# Substitutions in a nanobody against a bacterial carboxymuconolactone decarboxylase-like domain-containing protein

Target sequence: MEKGPHYAKGREIRRQLLGERTVERMAQTVYDDPMMNKFGDYASEAVFGMLWGRPGLDLKTRALICVVSDTATHAWPELKIHLRMARNMGWTEEELSEALLHMGGYVGLPSVREGLLVARELFREMREEGEGAAP

Starting nanobody (the binder), numbered sequentially rather than by an antibody scheme: QVQLVESGGGLVRPGGSLRLSCAASGSFSSILVVGWYRQAPGKQRELVARINAGGGIEYADSVKGRFTISRDNAKNAVYLQMNSLKPEDTAVYYCNALENNGDNDPYWGQGTQVTVSS

Predicted complex (target, then binder):
């Protein structure tokens, strides 16, 4: 048994957060490499299974925490991923824009400006991908 | 404590239609993601259609244009309208849901058989 007890749960939560198309794309472009597969397996269990899978805080709120953390730490590629999760969990584009703007009082406007630019790009991409989705 | 109940499966001729229903019972407050998966004998379970809390819908390529997923938010229920059915659509269809409350575990129904045969 190579995988821990939270692996299967973590894989399913990750799929639900990202959507099938995104998971497949990442499997073909990011996780088609042995090194990245080790990271992906660890994250599936330790992050998605053991953290996202915990009771006590809903998935929508957990997604927002990630958006805020990524913006504050300038993790721009991760911000784009977590913004997709946040949209899929029901945060609107307007709500996410307000969340990023709010951070300006606490982490400064340069971080917020870059975060808003990442969000603009992600929102455009998701609208272009839409299969009947509303913004 | 929470259960998903599928209905609407059955036997149908090629070209026919079926409508699957999935209703949540128990103490749901809301459903974030809900969808249909299917598994044919000897094959892996695969996505058919899903709808997320943001309104995003995904279909498997093999069912696009033929199947339509819809959601009744007041009833916490999801429907799958299956038109132009083919023998390849024969499978057990499972409802799957992710609740925005509770333990954040996805829920699976028991499945309903769909058989497309002349």
């Amino acid at each position: 048994m190579e995988k821990g007890p939270h692996y299967a749960k973590g894989r399913e939560i990750r799929r639900q957060l990202l959507g099938e198309r995104t998971v497949e794309r990442m499997a073909q472009t990011v996780y088609d490499d042995p090194m990245m597969n080790k990271f992906g397996d660890y994250a599936s269990e330790a992050v998605f299974g053991m953290l996202w899978g915990r009771p006590g805080l809903d998935l929508k709120t957990r997604a927002l925490i990630c958006v805020v953390s990524d913006t504050a730490t300038h993790a721009w590629p991760e911000l784009k991923i977590h913004l997709r999760m946040a949209r899929n969990m029901g945060w609107t584009e307007e709500e996410l824009s307000e969340a990023l703007l709010h951070m300006g009082g606490y982490v400064g406007l340069p971080s917020v400006r870059e975060g808003l630019l990442v969000a603009r790009e992600l929102f455009r991409e998701m609208r272009e991908e839409g299969e009947g989705a509303a913004p | 404590q929470v259960q998903l109940v599928e209905s609407g499966g059955g036997l149908v001729r090629p070209g026919g239609s079926l409508r699957l229903s999935c209703a949540a019972s128990g103490s749901f407050s809301s459903i974030l993601v809900v969808g249909w998966y299917r598994q044919a004998p000897g094959k892996q379970r695969e996505l058919v259609a899903r709808i997320n809390a943001g309104g995003g819908i995904e279909y498997a390529d093999s069912v696009k244009g033929r199947f339509t997923i819809s959601r009744d938010n007041a009833k916490n229920a999801v429907y799958l309208q299956m038109n132009s059915l083919k023998p390849e659509d024969t499978a057990v269809y499972y409802c799957n849901a992710l609740e925005n409350n509770g333990d954040n575990d996805p829920y699976w129904g028991q499945g309903t058989q769909v058989t497309v045969s002349s």

All structures and binding effects described here were computed rather than measured.

## Step 1: G to H at position 54 and G to Q at position 102

Substituting H at binder position 54 and Q at 102 gave a poorer predicted binder than the starting design. G54, in CDR2, had formed a backbone-to-backbone hydrogen bond with target N88, while G102, in CDR3, only grazed target P55 and G56. The variant could not be docked reliably, and neither substitution could be singled out. The starting sequence remained the working design.

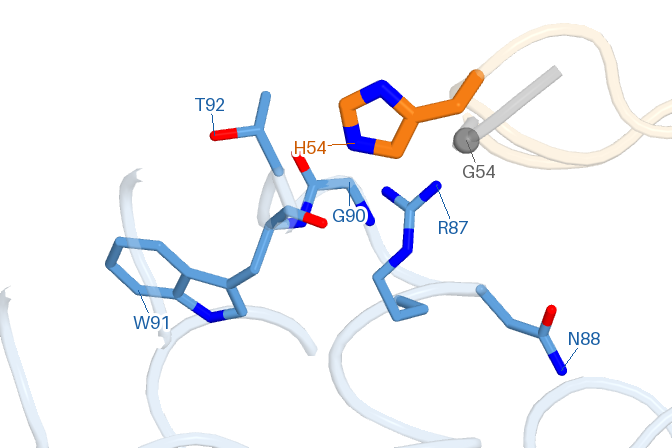
G to H at position 54 near target R87, N88 and G90, with the old side chain gray, the new one orange and target residues blue. Only one of the repeated predictions is pictured each time, with dashes for its possible hydrogen bonds; the discussion ignores those that don't recur across predictions.

## Step 2: G to Y at position 54 and N to D at position 100

With Y at 54 and D at 100, the nanobody was a much poorer predicted binder. N100, in CDR3, had rested against target D58, so an acid there may have been repelled, while tyrosine may have crowded the backbone bond at 54. Without a dependable pose, neither explanation could be checked. Both substitutions were dropped.

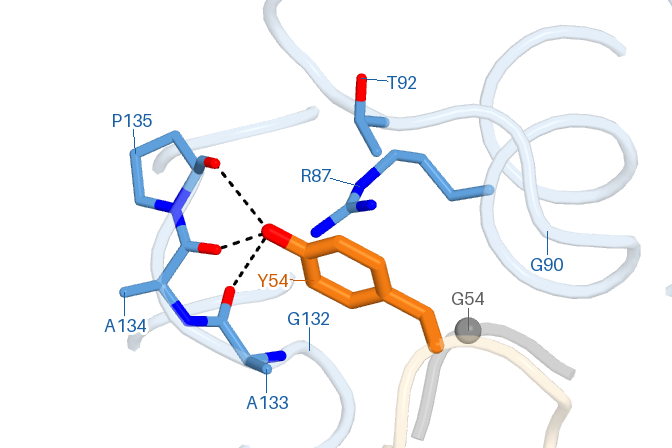
G to Y at position 54, with target R87, G90, T92 and A133.

## Step 3: G to R at position 102

Arginine alone at 102 made a poorer predicted binder and was not kept. The modelled complex was uncertain, and glycine's marginal contact with target P55 and G56 explained little. Its flexibility may have mattered to the shape of CDR3.

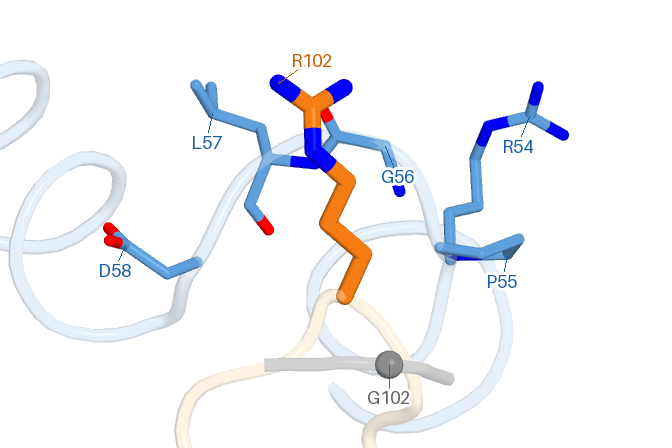
G to R at position 102, overlaid on the earlier pose beside target P55, G56 and D58.

## Step 4: G to Q at position 54

A much poorer predicted binder resulted from Q at 54, and it was discarded. No trustworthy pose emerged, but this substitution showed that changing G54 alone was costly. Glycine can adopt backbone angles unfavorable to other residues, which may have enabled its bond to target N88.

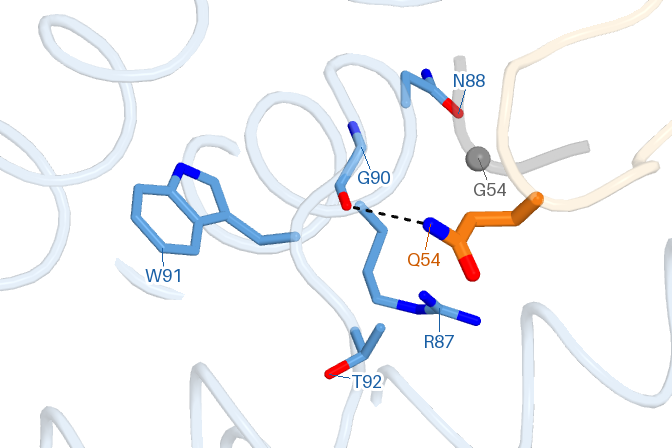
G to Q at position 54, with target R87, N88 and G90.

## Step 5: E to D at position 58 and D to S at position 103

Combining D at 58 with S at 103 produced a poorer predicted binder, leaving the working design unchanged. Binder E58, in CDR2, had lain against target G19 and E20 and hydrogen-bonded to the backbone of E20 and R21. D103, in CDR3, had only brushed target K9, G53 and P55. Aspartate, one carbon shorter than glutamate, may have fallen short of those backbone groups, but the pose was unreliable and the two effects were inseparable.

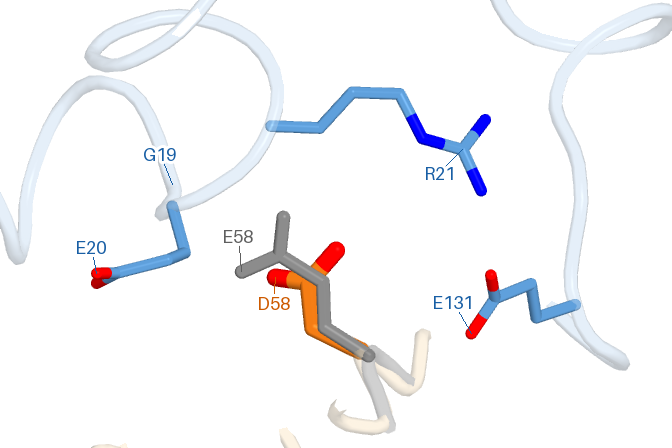
E to D at position 58, overlaid on the earlier pose beside target G19, E20 and R21.

## Step 6: N to H at position 52 and G to N at position 56

The CDR2 variant with H at 52 and N at 56 was a poorer predicted binder and was set aside. Binder N52 had both packed against and hydrogen-bonded to target N88, whereas binder G56 scarcely reached target A133. With the variant's placement uncertain, the loss could not be assigned to either position.

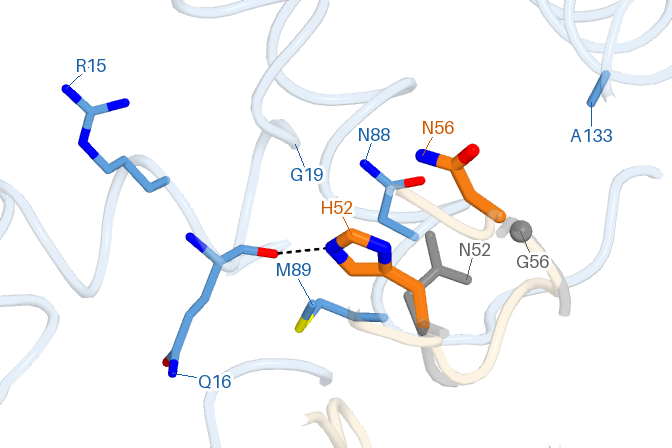
N to H at position 52 and G to N at position 56, with target Q16, N88 and A133.

## Step 7: N to R at position 100

Placing R at 100 yielded a poorer predicted binder, so asparagine stayed. N100's partner, target D58, might have been expected to welcome a positive charge, yet no well-defined pose was found. A compact, neutral side chain may suit this site better than a charged one.

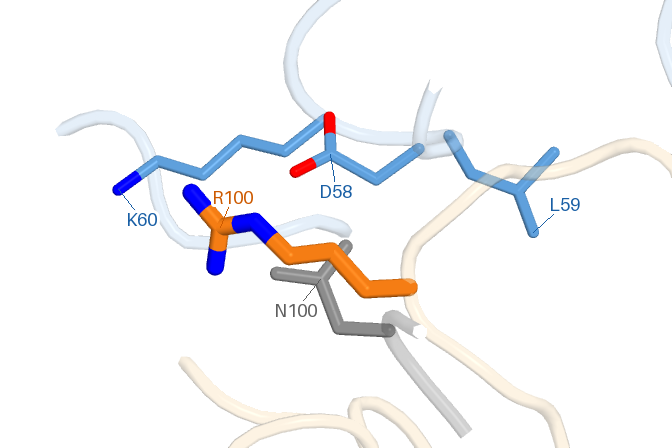
N to R at position 100, overlaid on the earlier pose beside target D58, L59 and K60.

## Step 8: G to E at position 54

Glutamate at 54 gave a much poorer predicted binder and was rejected. Where glycine had bonded to the backbone of target N88, no dependable contacts could be assigned. Neutral glutamine had fared similarly, so charge was probably not the main problem.

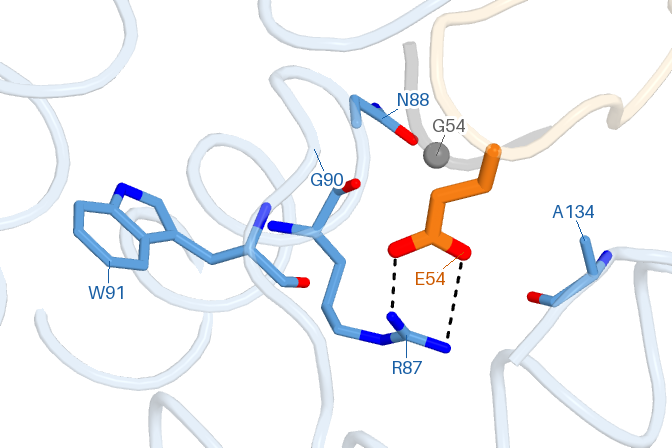
G to E at position 54, with target R87, N88 and G90.

## Step 9: G to I at position 54

The nanobody carrying I at 54 was a much poorer predicted binder and was not retained. It too lacked a credible pose. A branched, hydrophobic residue thus replaced glycine no better than polar ones, suggesting that the approach to target N88 depended on space or backbone geometry.

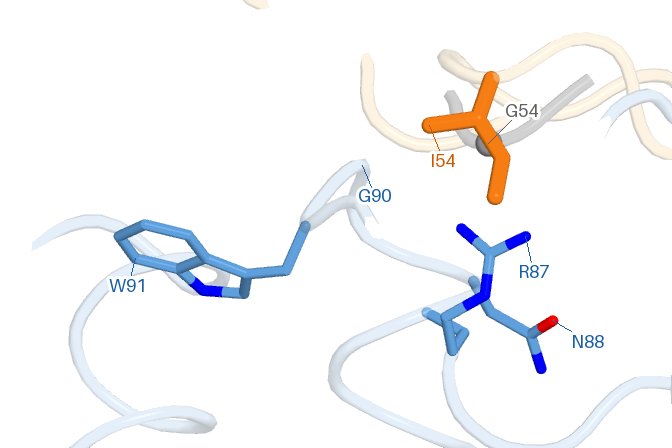
G to I at position 54, overlaid on the earlier pose beside target R87, N88 and G90.

## Step 10: N to W at position 52

Tryptophan at 52 made a much better predicted binder, which became the working design. It gave up asparagine's hydrogen bond to target N88 but still packed there, while also covering target G19 and hydrogen-bonding to the backbone of target Q16. The broad indole ring, with its NH donor, appeared well suited to the exposed backbone around a glycine.

Nearby, binder R50 exchanged its own bond to the Q16 backbone for a salt bridge with target E20. Binder A53 lost its backbone bond to target N88 and its packing against M89, costs that the gains apparently outweighed.

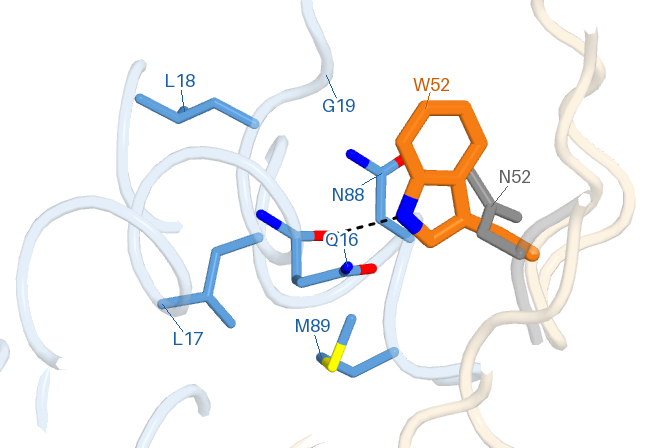
N to W at position 52, with target Q16, G19 and N88.

## Step 11: L to W at position 32

Substituting W at 32, in CDR1, produced a much poorer predicted binder, and leucine was retained. L32 had packed against target L59 and M89; tryptophan kept both and added K60. These contacts did not explain the loss, although the larger ring may have fitted awkwardly.

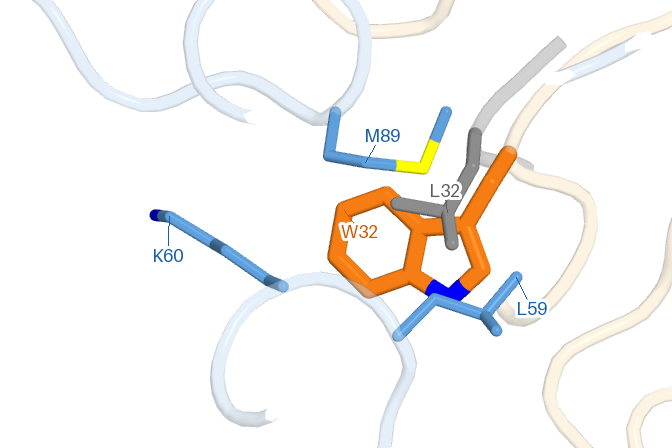
L to W at position 32, with target L59, K60 and M89.

## Step 12: A to V at position 53

With V at 53, in CDR2, the nanobody was a poorer predicted binder, so alanine stayed. A53 now only skimmed target N88, M89 and G90, whereas valine packed against M89. The added contact did not account for the outcome; branching so close to the backbone may have strained the loop.

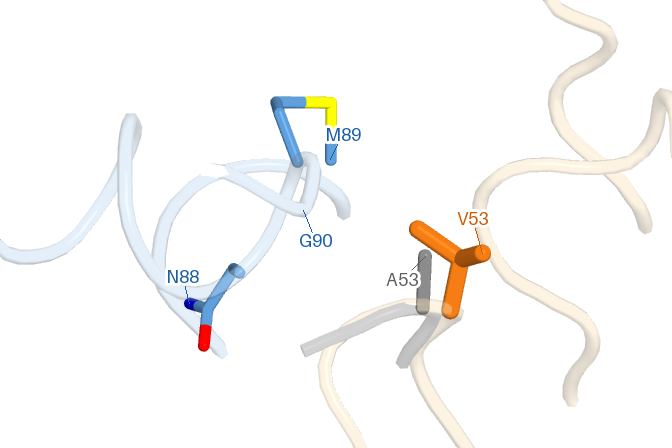
A to V at position 53, with target N88, M89 and G90.

## Step 13: L to M at position 98 and P to F at position 106

Introducing M at 98 and F at 106, both in CDR3, gave a better predicted binder, and both were carried forward. L98 had packed against target Q16 and L59, while methionine reached L17 and L59. P106 had contacted only target E12, whereas phenylalanine lay across K9, E12, I13 and Q16. Binder L32 also gained contact with target K60, and binder D105 lost its salt bridge to target K9. Broader nonpolar coverage of this helix probably helped, although neither substitution was tested alone.

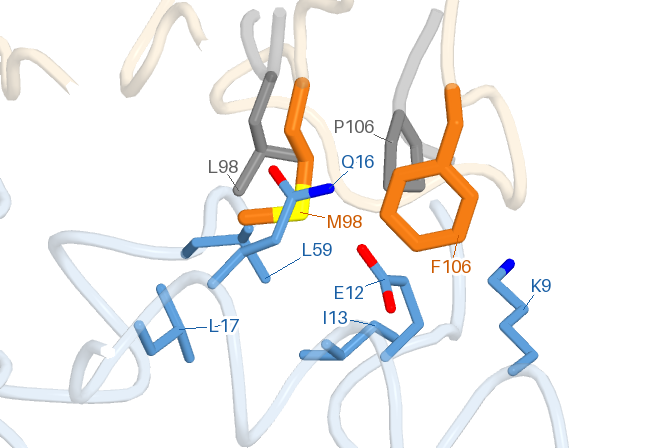
L to M at position 98 and P to F at position 106, with target K9, E12, I13, Q16, L17 and L59.

## Step 14: G to N at position 54

Asparagine at 54 turned the working design into a much poorer predicted binder and was discarded. A hydrogen bond to the backbone of target R87 replaced glycine's bond to N88, and binder Y37 gained one to target E12. However, binder L32 lost target K60, and binder M98 lost target L17. Accommodating a side chain at 54 may have shifted the whole interface.

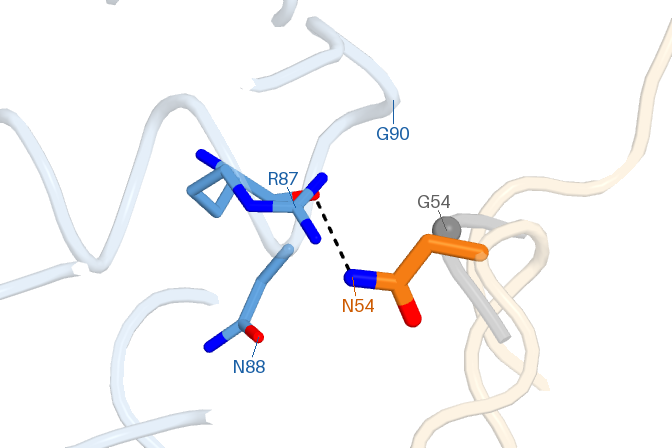
G to N at position 54, with target R87, N88 and G90.

## Step 15: A to V at position 53

Valine at 53, now alongside M98 and F106, again gave a poorer predicted binder and was dropped. It packed against target M89, which alanine had only grazed, but binder L32 and M98 lost their respective contacts with target K60 and L17. Extra bulk in CDR2 seemed to cost packing elsewhere.

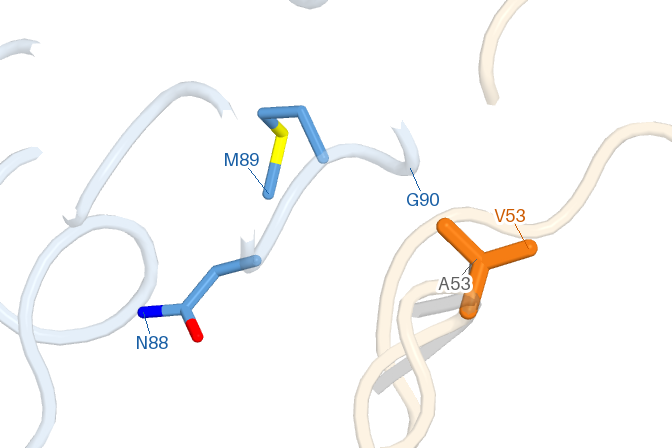
A to V at position 53, with target N88, M89 and G90.

## Step 16: D to L at position 105

Leucine at 105, in CDR3, yielded a better predicted binder and entered the working design. Since losing its salt bridge, D105 had made only slight contact with target K9. Leucine instead packed against target I13 and L59, and binder N101 gained contact with target D58. The benefit plausibly came from replacing an unpaired charge with a nonpolar side chain that reached hydrophobic partners.

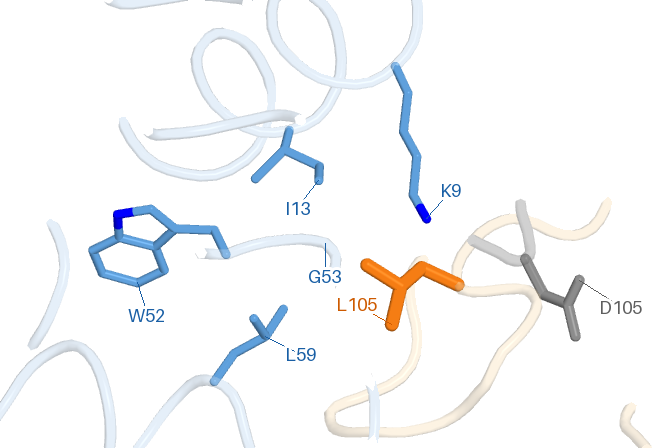
D to L at position 105, with target K9, I13 and L59.

## What the predictions favor against this target

The best design carried W52, M98, L105 and F106. It was a much better predicted binder than the starting nanobody, with a confidently modelled interface.

Final sequence: QVQLVESGGGLVRPGGSLRLSCAASGSFSSILVVGWYRQAPGKQRELVARIWAGGGIEYADSVKGRFTISRDNAKNAVYLQMNSLKPEDTAVYYCNAMENNGDNLFYWGQGTQVTVSS

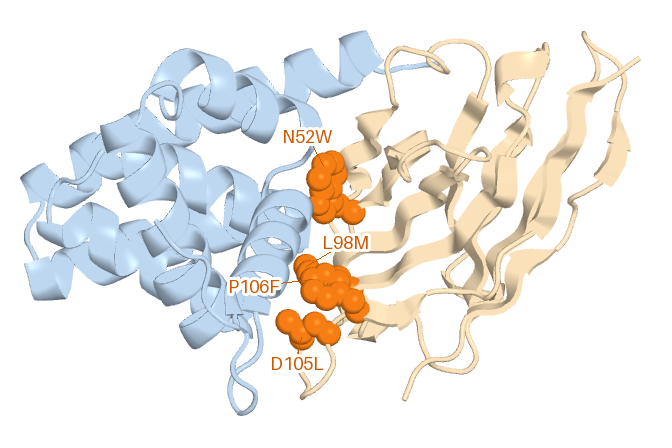
The final complex, with the target pale blue, the binder pale orange and side chains that differ from the start as orange spheres.

The predictions favored nonpolar coverage of target I13, L17 and L59, supplied by binder L32, M98, L105 and F106. They also favored a large aromatic hydrogen-bond donor at binder position 52, spanning target Q16, G19 and N88. Polar contacts surrounded this packing: binder R50 paired with target E20, binder E58 bonded to the backbone of target E20 and R21, and binder N96 bonded to target Q16. Neutral binder N100 hydrogen-bonded to target D58 and the backbone of L59 and K60.

Elsewhere, the predictions favored keeping binder residues small. Above all, G54 held a backbone bond to target N88, and every variant replacing it was a poorer predicted binder. The other substitutions to avoid were valine at 53, tryptophan at 32 and arginine at 100 or 102. Added bulk was favored only at particular sites, and an extra contact alone did not ensure a better predicted binder.